Changing a nanobody against an alpha/beta hydrolase

The target was an alpha/beta hydrolase from Pseudoroseomonas cervicalis: MADYVAQARTALMQAGGPVVAIGHSLGALVAQRLLLEPRLRAAALLAPVPPEGLWLSSTRLALTDPALWAEAARMDAPPGSTPPELAPALFGAGMPVPLARDYAARLGGESRTALLEAQLPQPVPYGWLHGRPVLVLGAGEDRLIPEDAVRRCALWHGRHAEFLPGHGHLMMLEPGWPALADRLIAWLQALPG

The starting nanobody, numbered sequentially rather than by an antibody scheme, was: QVQLQQSGGGLVQAGGSLRLSCAASGRTFSNADNGWFRQAPGKEREFVGGIYWIGGPTTYADSVRGRFTISRDDAKATVYLQMNSLKPEDTAVYYCATAKGVSKLSFGLYLLIWGQGTQVTVSS

Here is the predicted structure of the unmutated complex.
């Protein structure tokens, strides 16, 4: 986590003006950790890792779907890891299976340190402290970041969670991605300043 | 540092044309989505159109579809907005924007940066 946050902070400080962050999953957690940075005007959080981390969600998954939990626990596997069996968990029901498998085969592993740290609470400022506009947008069929985790993330920032029906965790890769784009554009249009 | 330098605005008669330019300074123009927004006095910001970095499709607001065209010159690190058949309702400050990726596609973070704006005034 610290390395990802430091890289994002460096990119943020090199921008020539105010910045809007758009983060997905772990990238949304990185964006949340930067909400006190002077150059960060606003953040859109897509299927976010919540401020309390994923340990509660991971524990629930282990109890309710042990097979999926075992596959998700292997996401920190060596480079070239690619469980095609994970593909159904990453996408909504509307995603063609051959396309889901193709994308899953291309996914690389994340840093083991970052994945372990993401299980634990992160130093994220509360909404009343940072005062920045935040969009919190979950996927209605996301099996990795459950609806309650997205709602707790939204509450942390003083917002209400919104959900895209029919989408899984990798919503930007699904045929329905225009609904995601439309919502982001509408939010950007409504931003003050 | 990355900055967006906008140019090409001004005053034009209704039915006329203008071409706006947005040049990115700094090292990386690749892996950036580009877009245009506009804001008329006393109105909310309006999305005009965008172009995706992976040779992807352009998209346009209904109010400008068929009249405005977005193009990109990667060699010059420049995005263009060609505005044809201009109407008084197109009078606004036009902002270019770029969204630069910081991490991998699947678990990514994008930073959206704006230009300072270019005035376009369309007289009737």
């Amino acid at each position: 986590m610290a390395d990802y946050v430091a890289q994002a902070r460096t990119a943020l400080m090199q921008a020539g003006g105010p910045v809007v962050a758009i983060g997905h999953s772990l990238g949304a957690l990185v964006a949340q950790r930067l909400l006190l940075e002077p150059r960060l005007r606003a953040a859109a959080l897509l299927a976010p890792v919540p401020p309390e981390g994923l340990w509660l969600s991971s524990t629930r998954l282990a109890l309710t779907d042990p097979a999926l939990w075992a596959e998700a626990a292997r996401m920190d596997a060596p480079p070239g890891s690619t469980p095609p069996e994970l593909a159904p968990a990453l996408f909504g029901a509307g995603m063609p299976v051959p396309l889901a498998r193709d994308y899953a085969a291309r996914l690389g592993g994340e840093s083991r340190t970052a994945l372990l740290e993401a299980q634990l609470p992160q130093p994220v400022p509360y909404g009343w402290l940072h005062g920045r506009p935040v969009l919190v947008l979950g996927a209605g069929e996301d099996r990795l970041i459950p609806e309650d985790a997205v709602r707790r993330c939204a509450l942390w920032h003083g917002r209400h969670a919104e959900f895209l029906p029919g989408h899984g965790h990798l919503m930007m890769l699904e045929p329905g991605w225009p609904a995601l784009a439309d919502r982001l554009i509408a939010w950007l249009q409504a931003l003050p300043g | 540092q990355v900055q967006l330098q906008q140019s090409g605005g001004g005053l034009v008669q209704a039915g006329g044309s203008l071409r706006l330019s947005c040049a990115a300074s700094g090292r990386t123009f690749s892996n950036a989505d580009n877009g245009w927004f506009r804001q008329a006095p006393g109105k909310e910001r309006e999305f005009v159109g965008g172009i995706y970095w992976i040779g992807g499709p352009t998209t346009y607001a209904d109010s400008v579809r068929g009249r405005f065209t977005i193009s990109r010159d990667d060699a010059k690190a420049t995005v263009y907005l060609q505005m044809n058949s201009l109407k008084p309702e197109d009078t606004a400050v036009y902002y270019c924007a770029t969204a630069k990726g910081v991490s991998k596609l699947s678990f990514g973070l994008y930073l959206l940066i704006w230009g300072q704006g270019t005035q376009v005034t369309v007289s009737s």

All structures and effects on binding below are a model's predictions, not measurements.

1. One would expect the mutant with Y52I, S106L, F107D and L109S to bind far more weakly than the starting design. It had no reliable placement on the target. In CDR3, F107 had rested against target S25 and E110, and L109 against target V30, whereas Y52 and S106 had lacked steady contacts. Making two greasy contact residues polar probably did the damage.

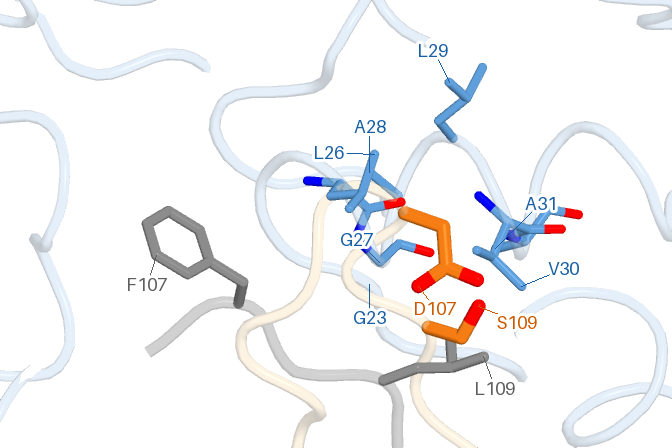
F107D and L109S overlaid on the starting pose near target L26, G27 and V30, with old side chains gray, new ones orange and target residues blue. Here and below, any dashes link polar atoms that lie close in one sampled model; the text counts only contacts that most of the models share.

2. In terms of predicted binding, P57R with S103R was an improvement, and this mutant became the working design. Neither old residue had held a steady contact. R57 in CDR2 now lay against target W177, while R103 in CDR3 grazed target Q7. Arginine's length and flat, charged tip suit an aromatic ring, which may explain the gain.

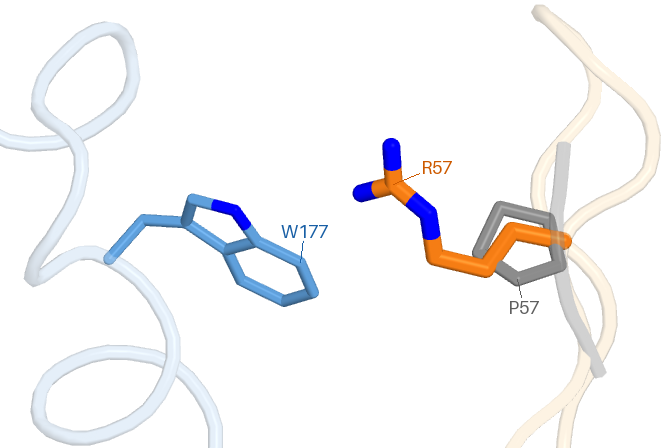
P57R beside target W177.

3. The mutant with Y52R, G101Y, Y110Q and L112M was predicted to bind better, and it became the working design. Q110 and M112 kept the backbone hydrogen bonds to target I22 and V20 in a strand, and M112 still nestled against target V20 and L188, as leucine had. Position 52 lost its contact with target W177, and position 101 had no steady partner before or after. These contacts did not explain the gain.

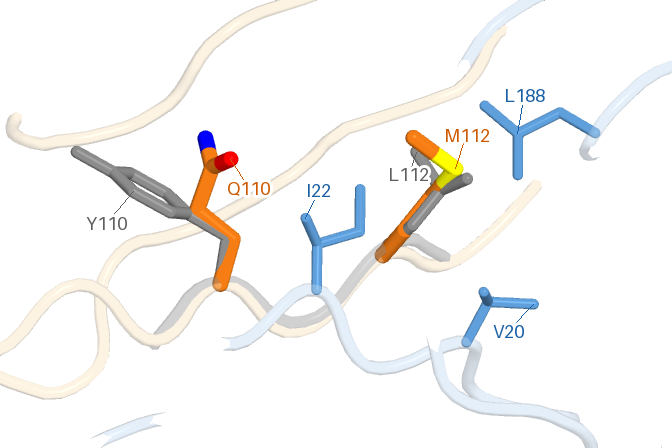
L112M and Y110Q with target V20, I22 and L188.

4. With V102P, R103K, F107G and L111Y in the sequence, computed affinity was much lower, so the working design stayed. The nanobody adopted a different pose. These CDR3 positions lost their hold on target Y4, Q7, A8, A11 and L12, among others, and P102 and Y111 merely brushed target P123 and W156. Removing the ring at 107 while adding a bulky, partly polar one at 111 may have spoiled the fit.

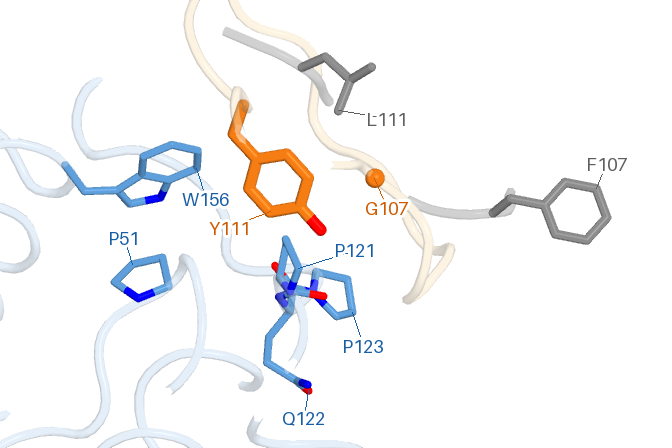
L111Y and F107G near target P123 and W156, with the old binder overlaid on the mutant's pose.

5. With T59G, L109I and L111F, modelled recognition of the target was poorer than in the working design. Yet I109 added target A31 to its contacts, and F111 added target A8 to A11, L12, V19 and A21. Position 59 lost only a light touch on target W177. More contacts did not mean a better design; perhaps the rigid ring fitted awkwardly, or glycine loosened CDR2.

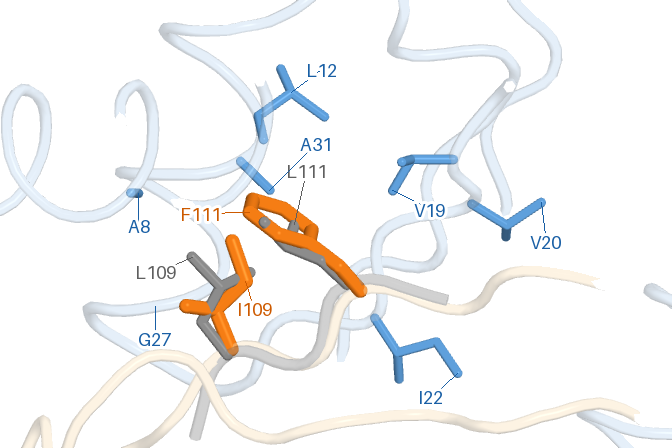
L111F and L109I among target A8, L12, V19, G27 and A31.

6. T59I with Q110V likely made a much poorer binder than the working design. V110 kept the backbone bond to target I22, and I59 lost a marginal contact with target W177. Elsewhere, framework R45 lost its hydrogen bond to the backbone of target L191, while binder I113 settled against target A15. Such small shifts did not account for so large a drop.

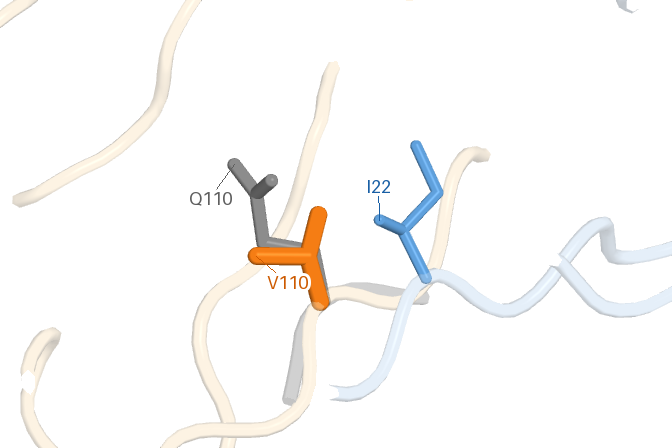
Q110V beside target I22.

7. One would expect the G55D, R57I and L111M mutant to bind more tightly, and it became the working design. M111 gained target A8 and gave up A21 while keeping A11, L12 and V19; flexible methionine plausibly suited this hydrophobic patch between helix and strand. I57 still leaned on target W177, so that contact needed no positive charge, and D55 now grazed the same ring. Binder T59 also closed against W177, and R52 gained a hydrogen bond to the backbone of target M172. No single change could be credited.

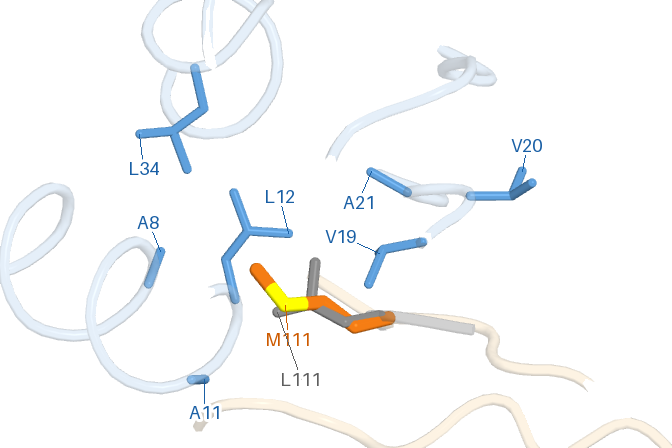
L111M among target A8, A11, L12, V19 and A21.

8. In terms of predicted binding, R52W with L109Q was a large step backward from the working design. The model found no dependable pose. Tryptophan probably could not reproduce arginine's bond to target M172, and glutamine put a polar amide where leucine had met the nonpolar target V30. Either could have been responsible.

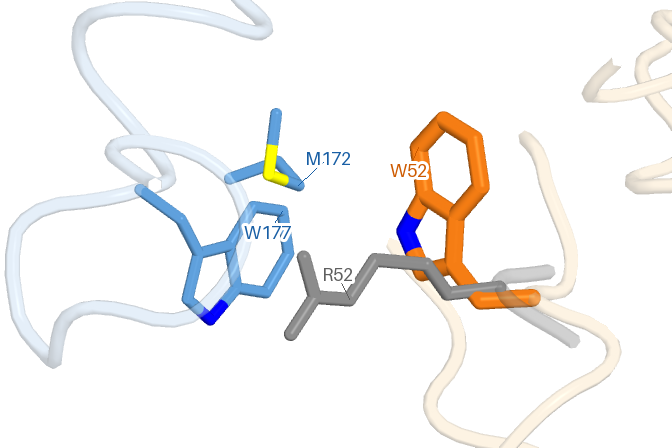
R52W overlaid on the working design's pose near target M172 and W177.

9. Predicted binding was impaired by R27N, K104H, F107V and M112I, and none was kept. In CDR1, the shorter N27 lost arginine's hydrogen bond to target Q14, a plausible cost. V107 retained both the contact with target Y4 and the backbone bond to target G27. H104 newly reached target G108 and I112 added target I22, but these gains evidently did not compensate.

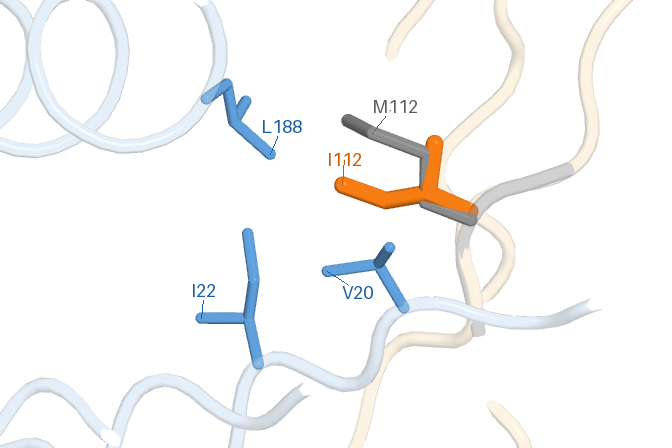
M112I with target V20, I22 and L188.

10. With R103M and F107V, computed affinity was about the same, so the working design stayed. M103 lost the hydrogen bond to target Q7 but lay along target Y4, Q7 and A8, suggesting that a long nonpolar chain could stand in for arginine. V107 again preserved phenylalanine's contacts. An aromatic ring thus seemed dispensable there, which pointed to the other changes in mutant 9 as the cause of its decline.

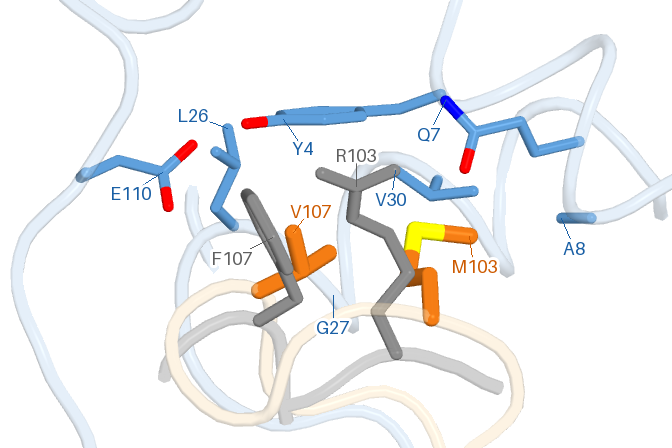
F107V and R103M near target Y4, Q7, A8 and G27.

11. With I57Y and I113G, modelled recognition was poorer than in the working design. Y57 still met target W177, but binder T59 no longer did. At the end of CDR3, I113 had lightly touched target A15, P18 and V19, whereas glycine brushed only P18, and nearby M111 lost target A11. Glycine's flexibility may have loosened this stretch, or tyrosine may have crowded T59.

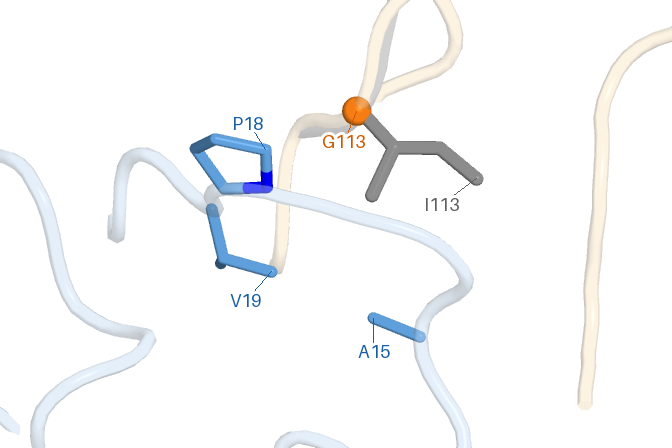
I113G near target A15, P18 and V19.

12. R103V, S106K and M111T likely made a far poorer binder than the working design. No convincing pose emerged. R103 had engaged target Y4 and Q7, S106 had sat against target G108, and M111 had filled the patch around target L12. Valine and polar threonine were probably too short for those jobs, and lysine was perhaps too large.

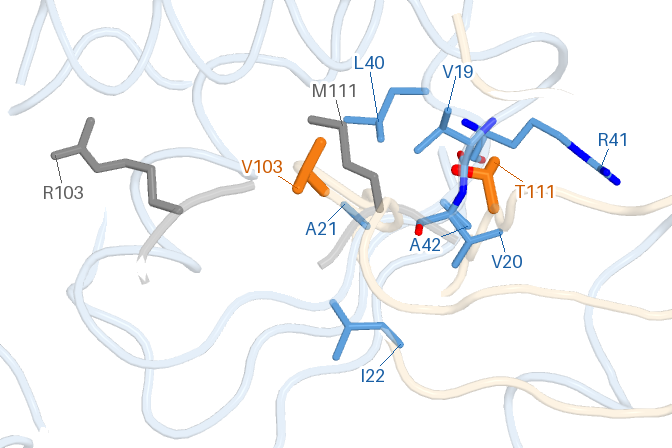
M111T and R103V overlaid on the working design's pose, with target V19, V20, A21 and I22.

13. One would expect the V102P, R103S, F107L and G108A mutant to bind far more weakly than the working design. P102 and S103 lost their contacts with target A11, Y4 and Q7. L107 met target L173 instead of Y4 and lost the backbone bond to target G27, although A108 kept its own to target H24. CDR3 had thus let go of much of the target's first helix, as in mutant 4, possibly because proline constrained the loop in both.

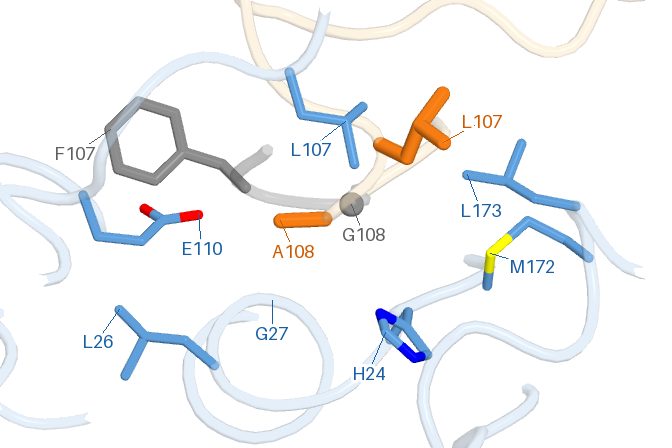
G108A and F107L near target H24, G27 and L173.

14. In terms of predicted binding, A32S, R52Y, D55G and M111L were a step backward from the working design. Y52 still touched target W177 but lacked the bond to target M172, and binder positions 55 and 59 lost W177. L111 regained target A21 but lost A8 and L12, while position 32 remained without a steady contact. Framework R45 also approached the like-charged target R41. The decline was consistent with R52, D55 and M111 helping as a group.

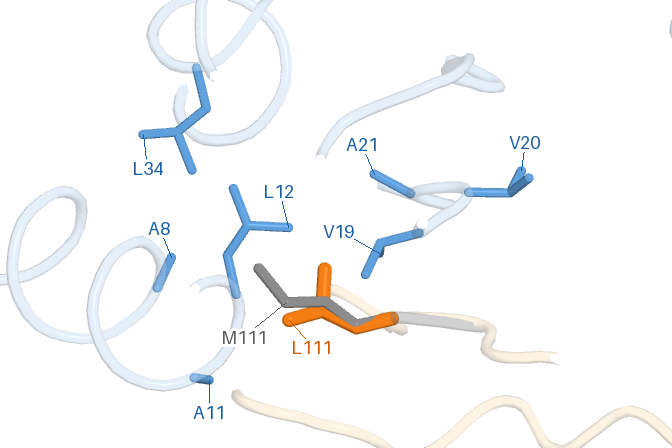
M111L among target A8, A11, L12, V19 and A21.

15. Predicted binding was severely impaired by R52N, I57V, R103M and L109E, and none was kept. The model could not place this mutant with confidence. N52 and V57 shortened two side chains that had covered target W177, and E109 put a charge where leucine had met target V30. Since R103M had been tolerated in mutant 10, those three were the likelier causes.

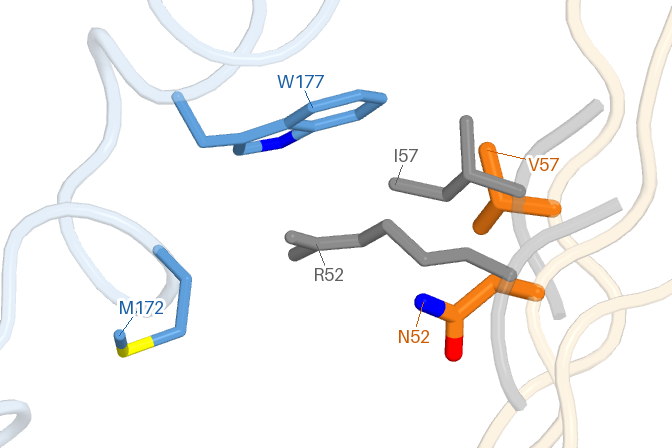
R52N and I57V overlaid on the working design's pose near target M172 and W177.

16. With I54W, R103L and G108Q, computed affinity was lower than in the working design. W54 in CDR2 kept target Y103 and added target L173. Q108 retained the backbone bond to target H24 and gained a hydrogen bond to target E110. However, L103 touched only target Y4 and lost Q7. That loss, or strain from replacing glycine, may have outweighed the gains.

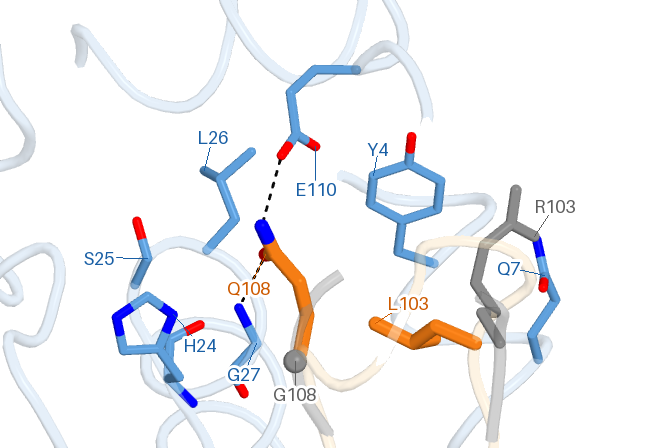
G108Q and R103L near target Y4, Q7, H24 and E110.

The best design was mutant 7, predicted to bind far better than the start. It carried Y52R, G55D, P57I, G101Y, S103R, Y110Q, L111M and L112M: QVQLQQSGGGLVQAGGSLRLSCAASGRTFSNADNGWFRQAPGKEREFVGGIRWIDGITTYADSVRGRFTISRDDAKATVYLQMNSLKPEDTAVYYCATAKYVRKLSFGLQMMIWGQGTQVTVSS

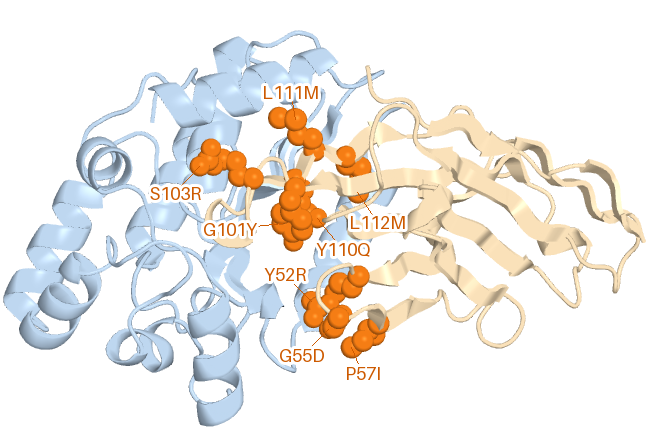
The final complex, with the target pale blue, the binder pale orange and side chains differing from the start as orange spheres.

The predictions favored a CDR3 that lay along the target's strand, with binder positions 108, 110 and 112 making backbone bonds to target H24, I22 and V20. Its side chains did best with leucine at 109 against target V30, methionine at 111 and 112, phenylalanine or valine at 107, and a long arginine or methionine at 103 along target Y4 and Q7.

In CDR2, they favored I57 and T59 on target W177, with R52 bonding to target M172. Binder R27 held target Q14, while framework F37, R45 and F47 gripped the target's C-terminal end.

The predictions argued most strongly against polar or charged residues at 109, since all three such mutants lost a reliable pose. Proline at 102, aromatics or threonine at 111, and replacements for G108 also appeared only in poorer mutants. Every mutant combined several changes, so these preferences remained inferences.